Our target is a MoaD/ThiS family protein from Actinomycetota, or possibly one domain of it. The site is a mostly helical surface where acidic side chains sit among arginines and small nonpolar patches.

Here is the target sequence: MITVRFFAAAADAAGTESLELDASGLESVGAVAEQLADRFGGELRRVIDRSSFLLNGERVETVHSIAPGDAIDVLPPFAGG

And here is our starting binder, an antibody Fv: VH: QVQLLQGGAGLLKPSETLSLTCAVYGGSVTDFYWSWIRQPPGKGLEWIGEIYRKGSTMYNPSLESRISISVDTSKNQVFLRVRFVTAADTAVYFCSGIFTTEGGEERRDIWGQGTMVTVSS VL: DIVMTQSPLSLPVTPGEPASISCRSSQSLLTSNGNSLLVWYLQKPGQAPHLLIYLASNLASGVPGRFSGSGSGTDFTLKISRVEVEDVGVYYCMQDRSAPLTFGQGTKLEIK

Predicted structure:
């Protein structure tokens, strides 16, 4: 299990600020991001495509591995509305 | 059923600001995310941008410096503004509400009737 | 931007005959769960577009069963098994994957 937190436009598109994800079979931050993008149709995917990620509070690239108990933050760029 | 009624001024001079509304009847503006699409006379469709349920936006880069999309929940309306219009902005403008379920397995779109906007040359 | 290319651009048909419209995207619309984020709209004369098909092959509510969509990734097809007079209008594909959302040029279906 991992915790995912959505911020700003990502929370808006996801309809929630956080969730717990069963990441069995997912090996990287990028694999998690793709599964999240599939969850809510095209709108969340578009936000995630522009987002950066924190793993346990540290900025990481999508190839970074994950472990049970990890926390991933989805951080879209700052946008004016 | 949910219905959309579009409003706003349809005849503009160059450099003016286009302001359009999309009023929601029979449902709540917060039930959908919203998209604006335009169609020049006799031409195809161009996506202008979208606004999500809580107000986050995503705009077509070709227009983004000049446009804003907003929602007013107290009026149950969606708005489009386009600044500094030119003749190239002459088109029918449509608002569309999109509802999707988690995973995208069910999708419904509702469309306004369209508002013809003419920018004099 | 993802470019959407439709063919043919004009499609005269006789009622009762089948029709087929092609749409190609410049980039894959495929997601990891096997869906393609491709939408088909019909704009009947004088009307707003209305949804026919989403996720490349799912018929929207109220759309007659003579309509079908197929394809995956970059190549997509809309078929009408037997064209009826009320099917007249302009058919658009749209990609729903990446902003800006983009449409094909449209295919005008008309009775010959």
């Amino acid at each position: 299990m991992i915790t995912v937190r959505f911020f700003a436009a990502a929370a808006d598109a996801a309809g929630t600020e956080s969730l717990e994800l069963d990441a069995s079979g997912l090996e990287s931050v990028g694999a998690v991001a793709e599964q999240l993008a599939d969850r809510f149709g095209g709108e969340l995917r578009r936000v995630i495509d522009r987002s950066s990620f924190l793993l346990n509070g540290e900025r990481v690239e999508t190839v970074h591995s994950i472990a049970p108990g990890d926390a991933i933050d989805v951080l879209p760029p700052f946008a004016g509305g | 059923q949910v219905q959309l009624l579009q409003g706003g001024a349809g005849l503009l001079k160059p450099s003016e600001t286009l302001s359009l509304t999309c009023a929601v009847y029979g449902g709540s503006v917060t039930d959908f995310y919203w998209s604006w699409i335009r169609q020049p006379p006799g031409k195809g469709l161009e996506w202008i941008g979208e606004i999500y349920r809580k107000g986050s936006t995503m705009y077509n880069p070709s227009l983004e410096s000049r446009i804003s999309i907003s929602v007013d929940t107290s009026k149950n309306q969606v708005f489009l503004r386009v600044r500094f219009v030119t003749a190239a902005d002459t088109a029918v403008y449509f608002c569309s509400g999109i509802f999707t379920t988690e995973g995208g397995e069910e999708r419904r779109d509702i469309w306004g009737q369209g508002t013809m906007v003419t920018v004099s040359s | 931007d993802i470019v959407m290319t439709q063919s043919p651009l004009s499609l005269p048909v006789t009622p009762g005959e089948p029709a087929s419209i092609s749409c190609r995207s410049s980039q894959s619309l495929l997601t990891s769960n096997g869906n393609s984020l491709l939408v088909w709209y019909l704009q009947k004369p004088g009307q707003a577009p209305h949804l026919l098909i989403y996720l490349a092959s799912n018929l929207a509510s109220g759309v007659p069963g003579r309509f079908s969509g197929s394809g995956s990734g970059t190549d997509f097809t809309l078929k009408i098994s037997r064209v009826e007079v009320e099917d007249v209008g302009v058919y658009y594909c749209m990609q729903d994957r990446s902003a800006p959302l983009t449409f094909g040029q449209g295919t005008k279906l008309e009775i010959k």

Every structure and every change in binding you will hear about is a prediction, not a measurement. I number residues sequentially along each chain, not by an antibody scheme. Binder residues carry VH or VL, and the others belong to the target. Each variant is built on, and compared with, the best design so far, which I call the template.

We begin in CDR-H2, with aspartate in place of VH Glu50 and serine in place of VH Thr57. The glutamate forms a salt bridge with Arg46, while the threonine just grazes Gly80 and Gly81. Given these mutations, the binder is predicted to bind much worse. No reliable pose emerges, but aspartate is one carbon shorter and may not reach the arginine.

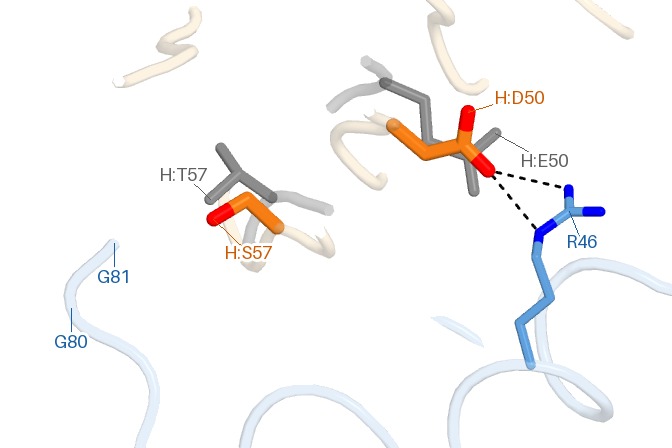
VH Glu50 to aspartate and VH Thr57 to serine near Arg46, Gly80 and Gly81, with old side chains gray, new ones orange and target residues blue. Each close-up shows one of several predicted models, with close polar atoms joined by dashes; the text counts only contacts that most of the models share.

Next come leucine in place of both VH Gly55 and VH Gly103, glutamine in place of VL Asn33, and serine in place of VL Asp96. The originals make backbone hydrogen bonds to Asp12, Arg39, Asp38 and Arg46 respectively, and VL Asp96 adds a salt bridge to Arg46. This variant likely ranks far below the template. Its placement is uncertain, and with so much disturbed I cannot single out a cause.

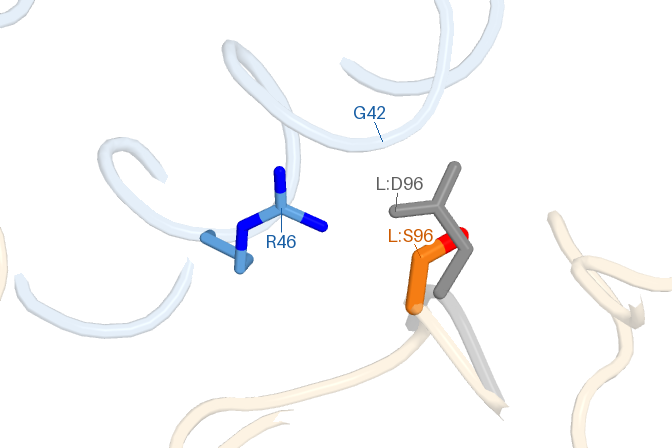
Serine in place of VL Asp96, beside Gly42 and Arg46.

Now take lysine in place of VH Ser56 and glutamine in place of VH Met58. The serine sits against Ala9 and hydrogen-bonds to Asp12; the methionine lies across Arg46, Val47 and Arg50. The predicted verdict is severe impairment, with no settled pose. Lysine may be too long for the serine's niche, and polar glutamine may cover the valine poorly.

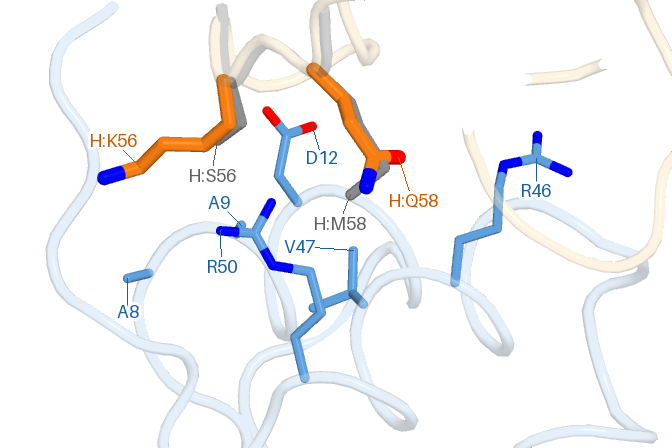
Lysine at VH 56 and glutamine at VH 58, with Ala9, Asp12, Arg46, Val47 and Arg50.

Then we have phenylalanine in place of VH Tyr52, threonine in place of VH Ser56, leucine in place of VH Thr57, and phenylalanine in place of VL Leu101. The tyrosine rests against Asp12, Glu43 and Val47, the serine bonds to Asp12, the threonine skims the target's tail, and the leucine meets Arg46. In sum, a predicted setback. The pose is unresolved, though a lost hydroxyl or extra bulk could upset a close fit.

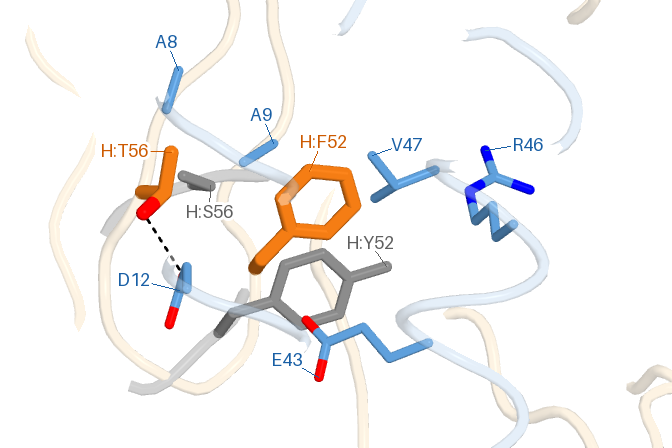
Phenylalanine at VH 52 and threonine at VH 56, with Ala9, Asp12, Glu43 and Val47.

Consider leucine in place of VH Thr57, alanine in place of VH Gly103, and tyrosine in place of both VL Ser32 and VL Ser98. The glycine's backbone pairs with Arg39, and VL Ser32 bonds to Glu34 and Asp38; the other two are peripheral. With these mutations, predicted binding weakens sharply. There is no trustworthy pose, but a ring at VL 32 might crowd the acidic helix.

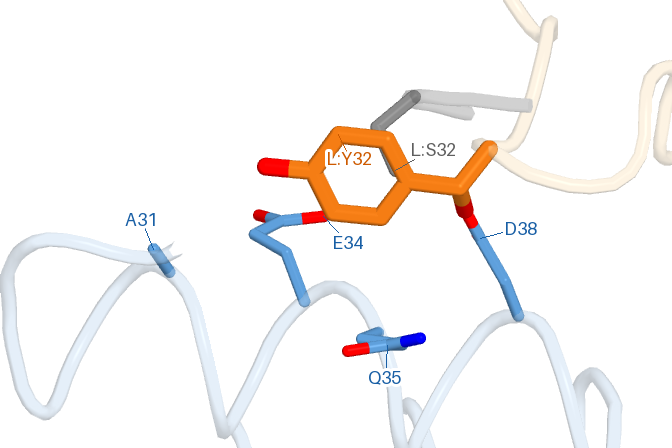
Tyrosine in place of VL Ser32, near Glu34, Gln35 and Asp38.

The next variant has arginine in place of VH Gly55, whose backbone bonds to Asp12, and lysine in place of VH Glu102, which forms a salt bridge with Arg39. Against the template, it is predicted to come out worse. The docking is uncertain, but the charge reversal would plausibly turn attraction to Arg39 into repulsion.

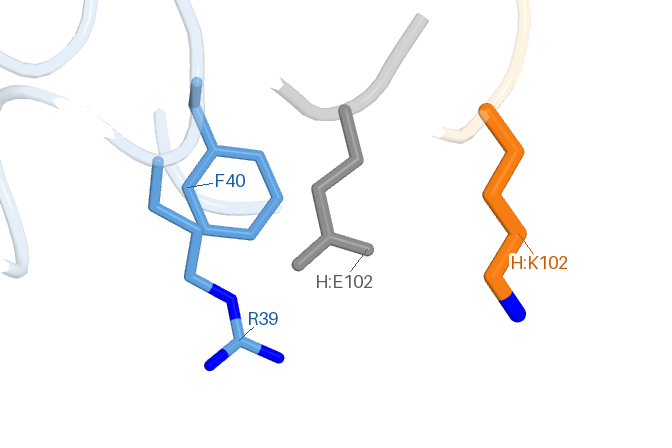
Lysine in place of VH Glu102, with Arg39 and Phe40.

Now put histidine in place of both VH Tyr52 and VH Lys54. Each lies against Asp12, with the tyrosine also covering Glu43 and Val47 and the lysine adding a backbone hydrogen bond. So changed, the binder is predicted to bind worse, and its pose is unclear. Histidine offers less surface than tyrosine and, being mostly neutral, may complement Asp12 less well than lysine.

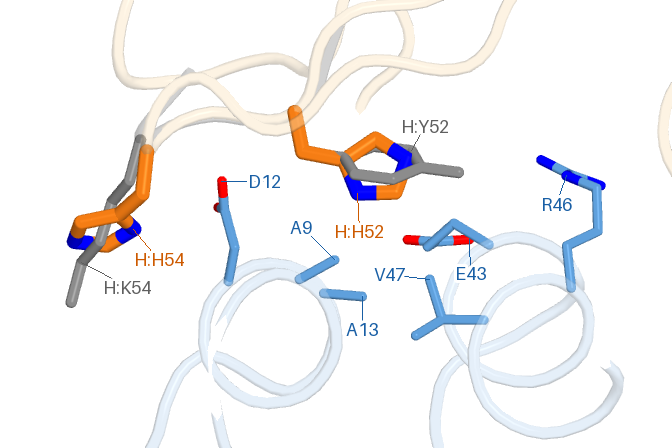
Histidines at VH 52 and VH 54, with Asp12, Glu43 and Val47.

Staying on VH, we try valine in place of Tyr33, glycine in place of Arg53, isoleucine in place of Thr57, and leucine in place of Tyr59. VH Tyr33 leans on Glu43, VH Arg53 makes a backbone bond to Asp12, and the others brush the target's tail. The variant likely ranks below the template. No dependable pose results; valine may leave a gap at Glu43, and glycine may loosen CDR-H2.

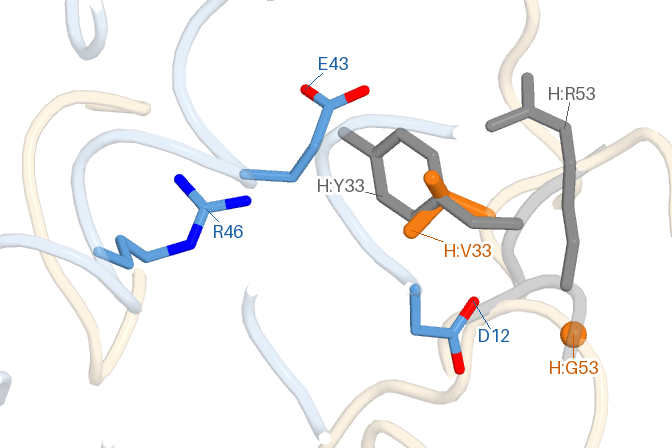
Valine at VH 33 and glycine at VH 53, with Asp12, Glu43 and Arg46.

Over in CDR-L1, we have asparagine in place of VL Thr31, which touches Arg45, and aspartate in place of VL Ser32, the partner of Glu34 and Asp38. The expected verdict for binding is impairment. Without a firm pose I can only infer that a new negative charge is unwelcome beside those carboxylates.

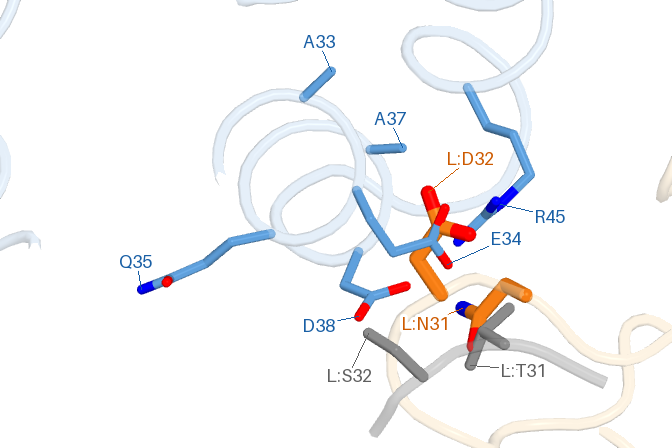
Asparagine at VL 31 and aspartate at VL 32, with Glu34, Asp38 and Arg45.

Next are asparagine in place of VH Met58, serine in place of both VL Asn33 and VL Ala99, and tyrosine in place of VL Arg97. The methionine covers Val47 and neighboring arginines, VL Asn33 holds Asp38, the alanine grazes Arg46, and VL Arg97 presses against the like-charged Arg45. Overall, the prediction is a major setback, with an ill-defined pose. A polar amide again replaces the methionine, which may contribute, though nothing isolates it.

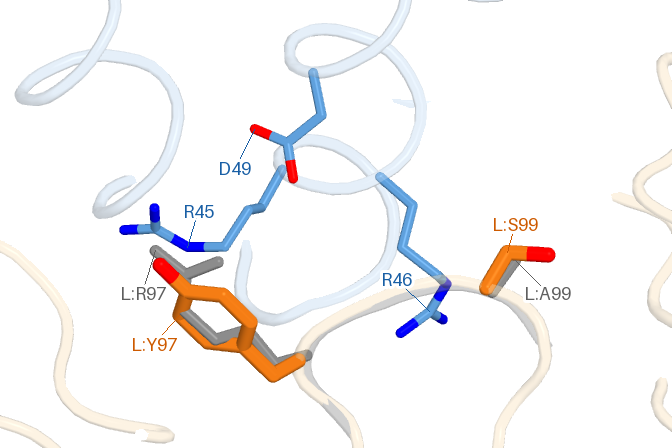
Tyrosine at VL 97 and serine at VL 99, with Arg45, Arg46 and Asp49.

In CDR-L3, take valine in place of VL Asp96 and lysine in place of VL Ser98. The aspartate holds Arg46 by a salt bridge and a backbone hydrogen bond, while the serine only skirts Arg46 and Asp49. With this pair, predicted binding improves, and the variant becomes our template. Valine keeps the backbone bond, lysine stays marginal, and VH Tyr52 now reaches Ala13. So that salt bridge seems dispensable, perhaps because VH Glu50 already pairs with Arg46, but the contacts do not clearly explain the gain.

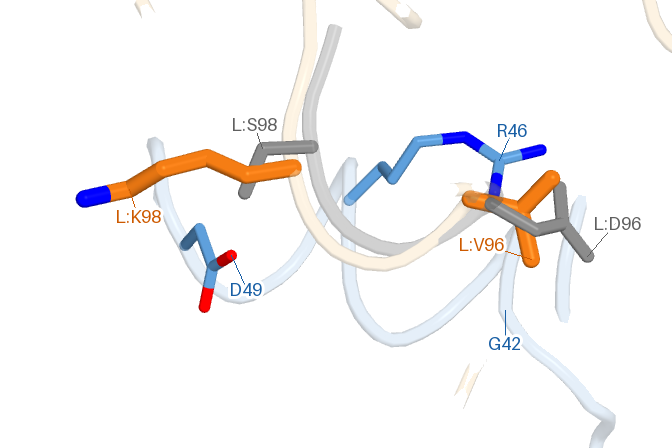
Valine at VL 96 and lysine at VL 98, with Gly42, Arg46 and Asp49.

Now come tryptophan in place of VH Tyr33, alanine in place of VH Arg53, arginine in place of VH Gly55, and tyrosine in place of VL Val96. In this template, VH Tyr33 touches Glu43 and hydrogen-bonds to Arg46; VH Arg53 and VH Gly55 make backbone bonds to Asp12, as the valine does to Arg46. The computed comparison comes out far worse, with no credible pose. Larger rings may crowd Arg46, and the CDR-H2 turn may need its glycine.

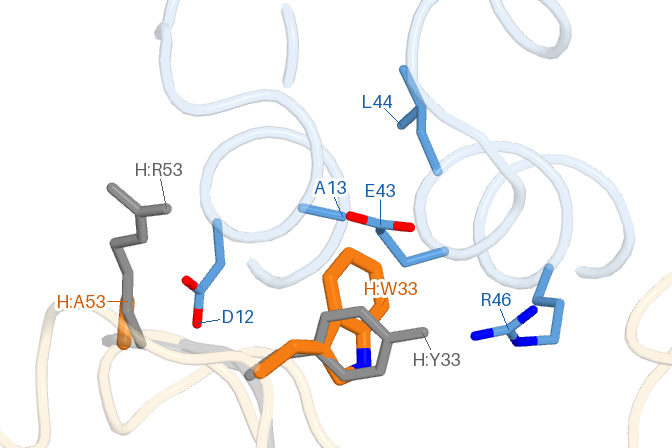
Tryptophan at VH 33 and alanine at VH 53, with Asp12, Glu43 and Arg46.

Then we try glycine in place of VH Thr101, tyrosine in place of VH Gly103, tryptophan in place of VL Arg97, and serine back in place of VL Lys98. The threonine has no steady contact, the glycine pairs with the Arg39 backbone, the arginine abuts Arg45, and the lysine is peripheral. Given these mutations, the binder is predicted to bind much better, and all are carried forward.

Tryptophan lies against Arg45, presumably trading charge repulsion for an aromatic face that suits arginine. The new glycine and tyrosine touch only lightly, and the backbone bond at VH 103 goes, but VH Glu102 and VH Gly104 now pair with the Phe40 backbone, suggesting that CDR-H3 has resettled. VL Ser32 gives up Glu34 for a backbone bond to Asp38, and VL Thr31 eases away from Arg45. No single mutation can claim the gain.

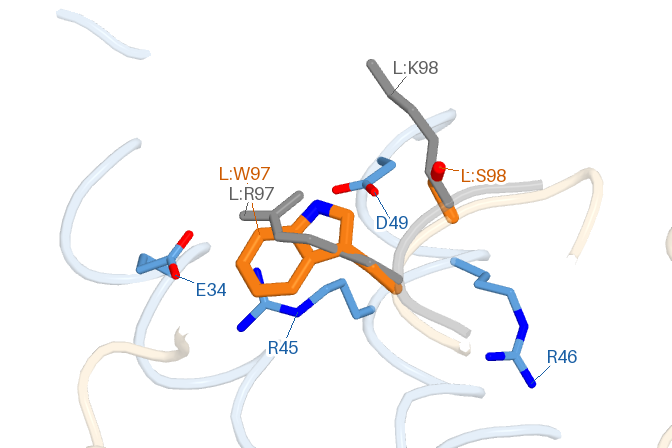
Tryptophan at VL 97 and serine at VL 98, with Arg45, Arg46 and Asp49.

Next is lysine in place of VH Tyr33, the partner of Glu43 and Arg46, with leucine in place of VH Glu102, which engages Arg39 and Phe40. This variant likely ranks far below the template. Its pose is undetermined, but leucine cannot form the salt bridge, and lysine would bring positive charge near Arg46.

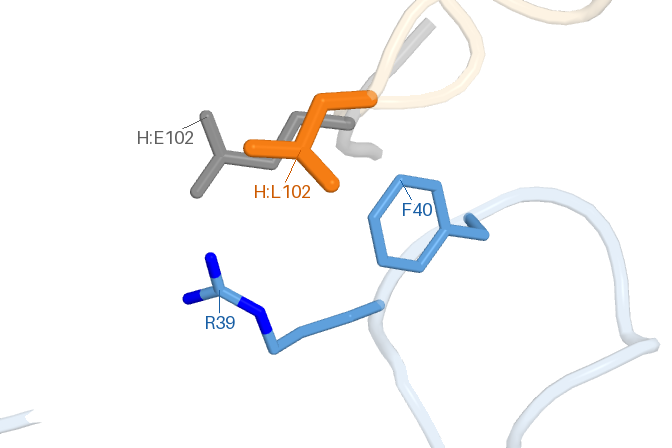
Leucine in place of VH Glu102, with Arg39 and Phe40.

Now take alanine in place of the same VH Tyr33, and valine in place of VL Leu37, which lightly touches Gly41, Gly42 and Arg45. The predicted verdict is heavy impairment, without a reliable pose. Both side chains shrink, and I suspect the missing ring and hydroxyl leave Glu43 and Arg46 unsupported.

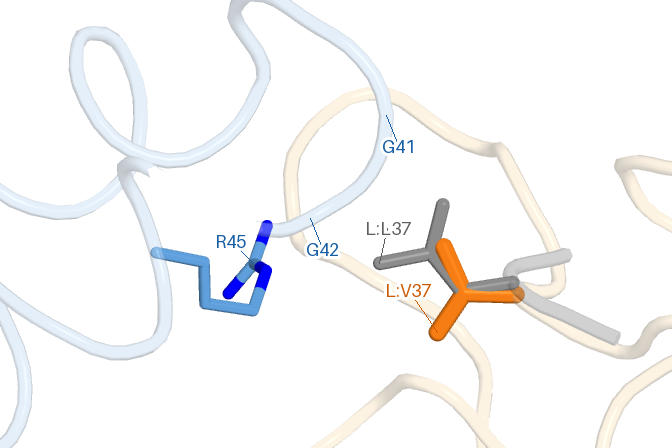
Valine in place of VL Leu37, with Gly41, Gly42 and Arg45.

Consider also phenylalanine in place of VH Gly101, aspartate in place of VL Thr31, glutamine in place of VL Ala99, and glutamate in place of VL Leu101. The first three graze Phe40, Asp38 and Arg46 respectively, while the leucine rests against Arg46. In sum, a large predicted setback, and the pose is doubtful. Phenylalanine may disturb CDR-H3, and glutamate may bury a charge where leucine fitted.

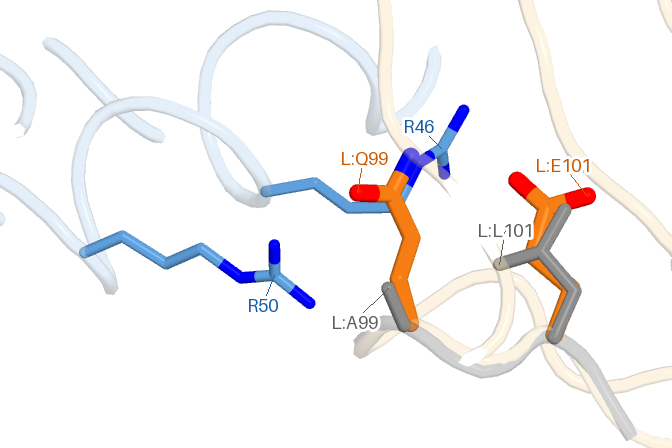
Glutamine at VL 99 and glutamate at VL 101, with Arg46 and Arg50.

The best design, then, carries VH Gly101, VH Tyr103, VL Val96 and VL Trp97. It is predicted to bind far better than the start, with a confidently modelled interface.

Here is its sequence: VH: QVQLLQGGAGLLKPSETLSLTCAVYGGSVTDFYWSWIRQPPGKGLEWIGEIYRKGSTMYNPSLESRISISVDTSKNQVFLRVRFVTAADTAVYFCSGIFTGEYGEERRDIWGQGTMVTVSS VL: DIVMTQSPLSLPVTPGEPASISCRSSQSLLTSNGNSLLVWYLQKPGQAPHLLIYLASNLASGVPGRFSGSGSGTDFTLKISRVEVEDVGVYYCMQVWSAPLTFGQGTKLEIK

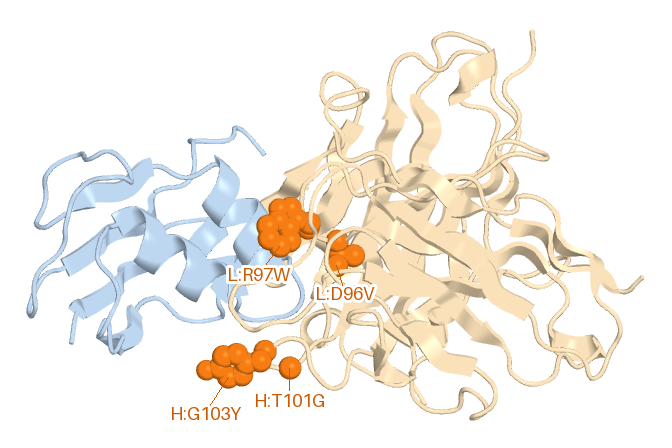
The whole final complex, target pale blue and binder pale orange, with side chains that differ from the start as orange spheres.

So what does this target want? Remembering that the mutations always come in groups, the predictions favor surrounding Arg46 with a long acid at VH 50, tyrosine at VH 33, and nonpolar side chains at VH 58, VL 96 and VL 101. They favor an intact CDR-H2 around Asp12, with tyrosine at VH 52, glycine at VH 55 and serine at VH 56. Arg39 suits glutamate at VH 102, in a loop that can pair with the Phe40 backbone. Asp38 suits small, neutral polar residues at VL 32 and VL 33, and Arg45 suits tryptophan at VL 97.

The predictions argue against like charges facing the target's acids or arginines, polar replacements for VH Met58, and giving up VH Tyr33. And not every salt bridge needs keeping, since the best design does without the one at VL 96.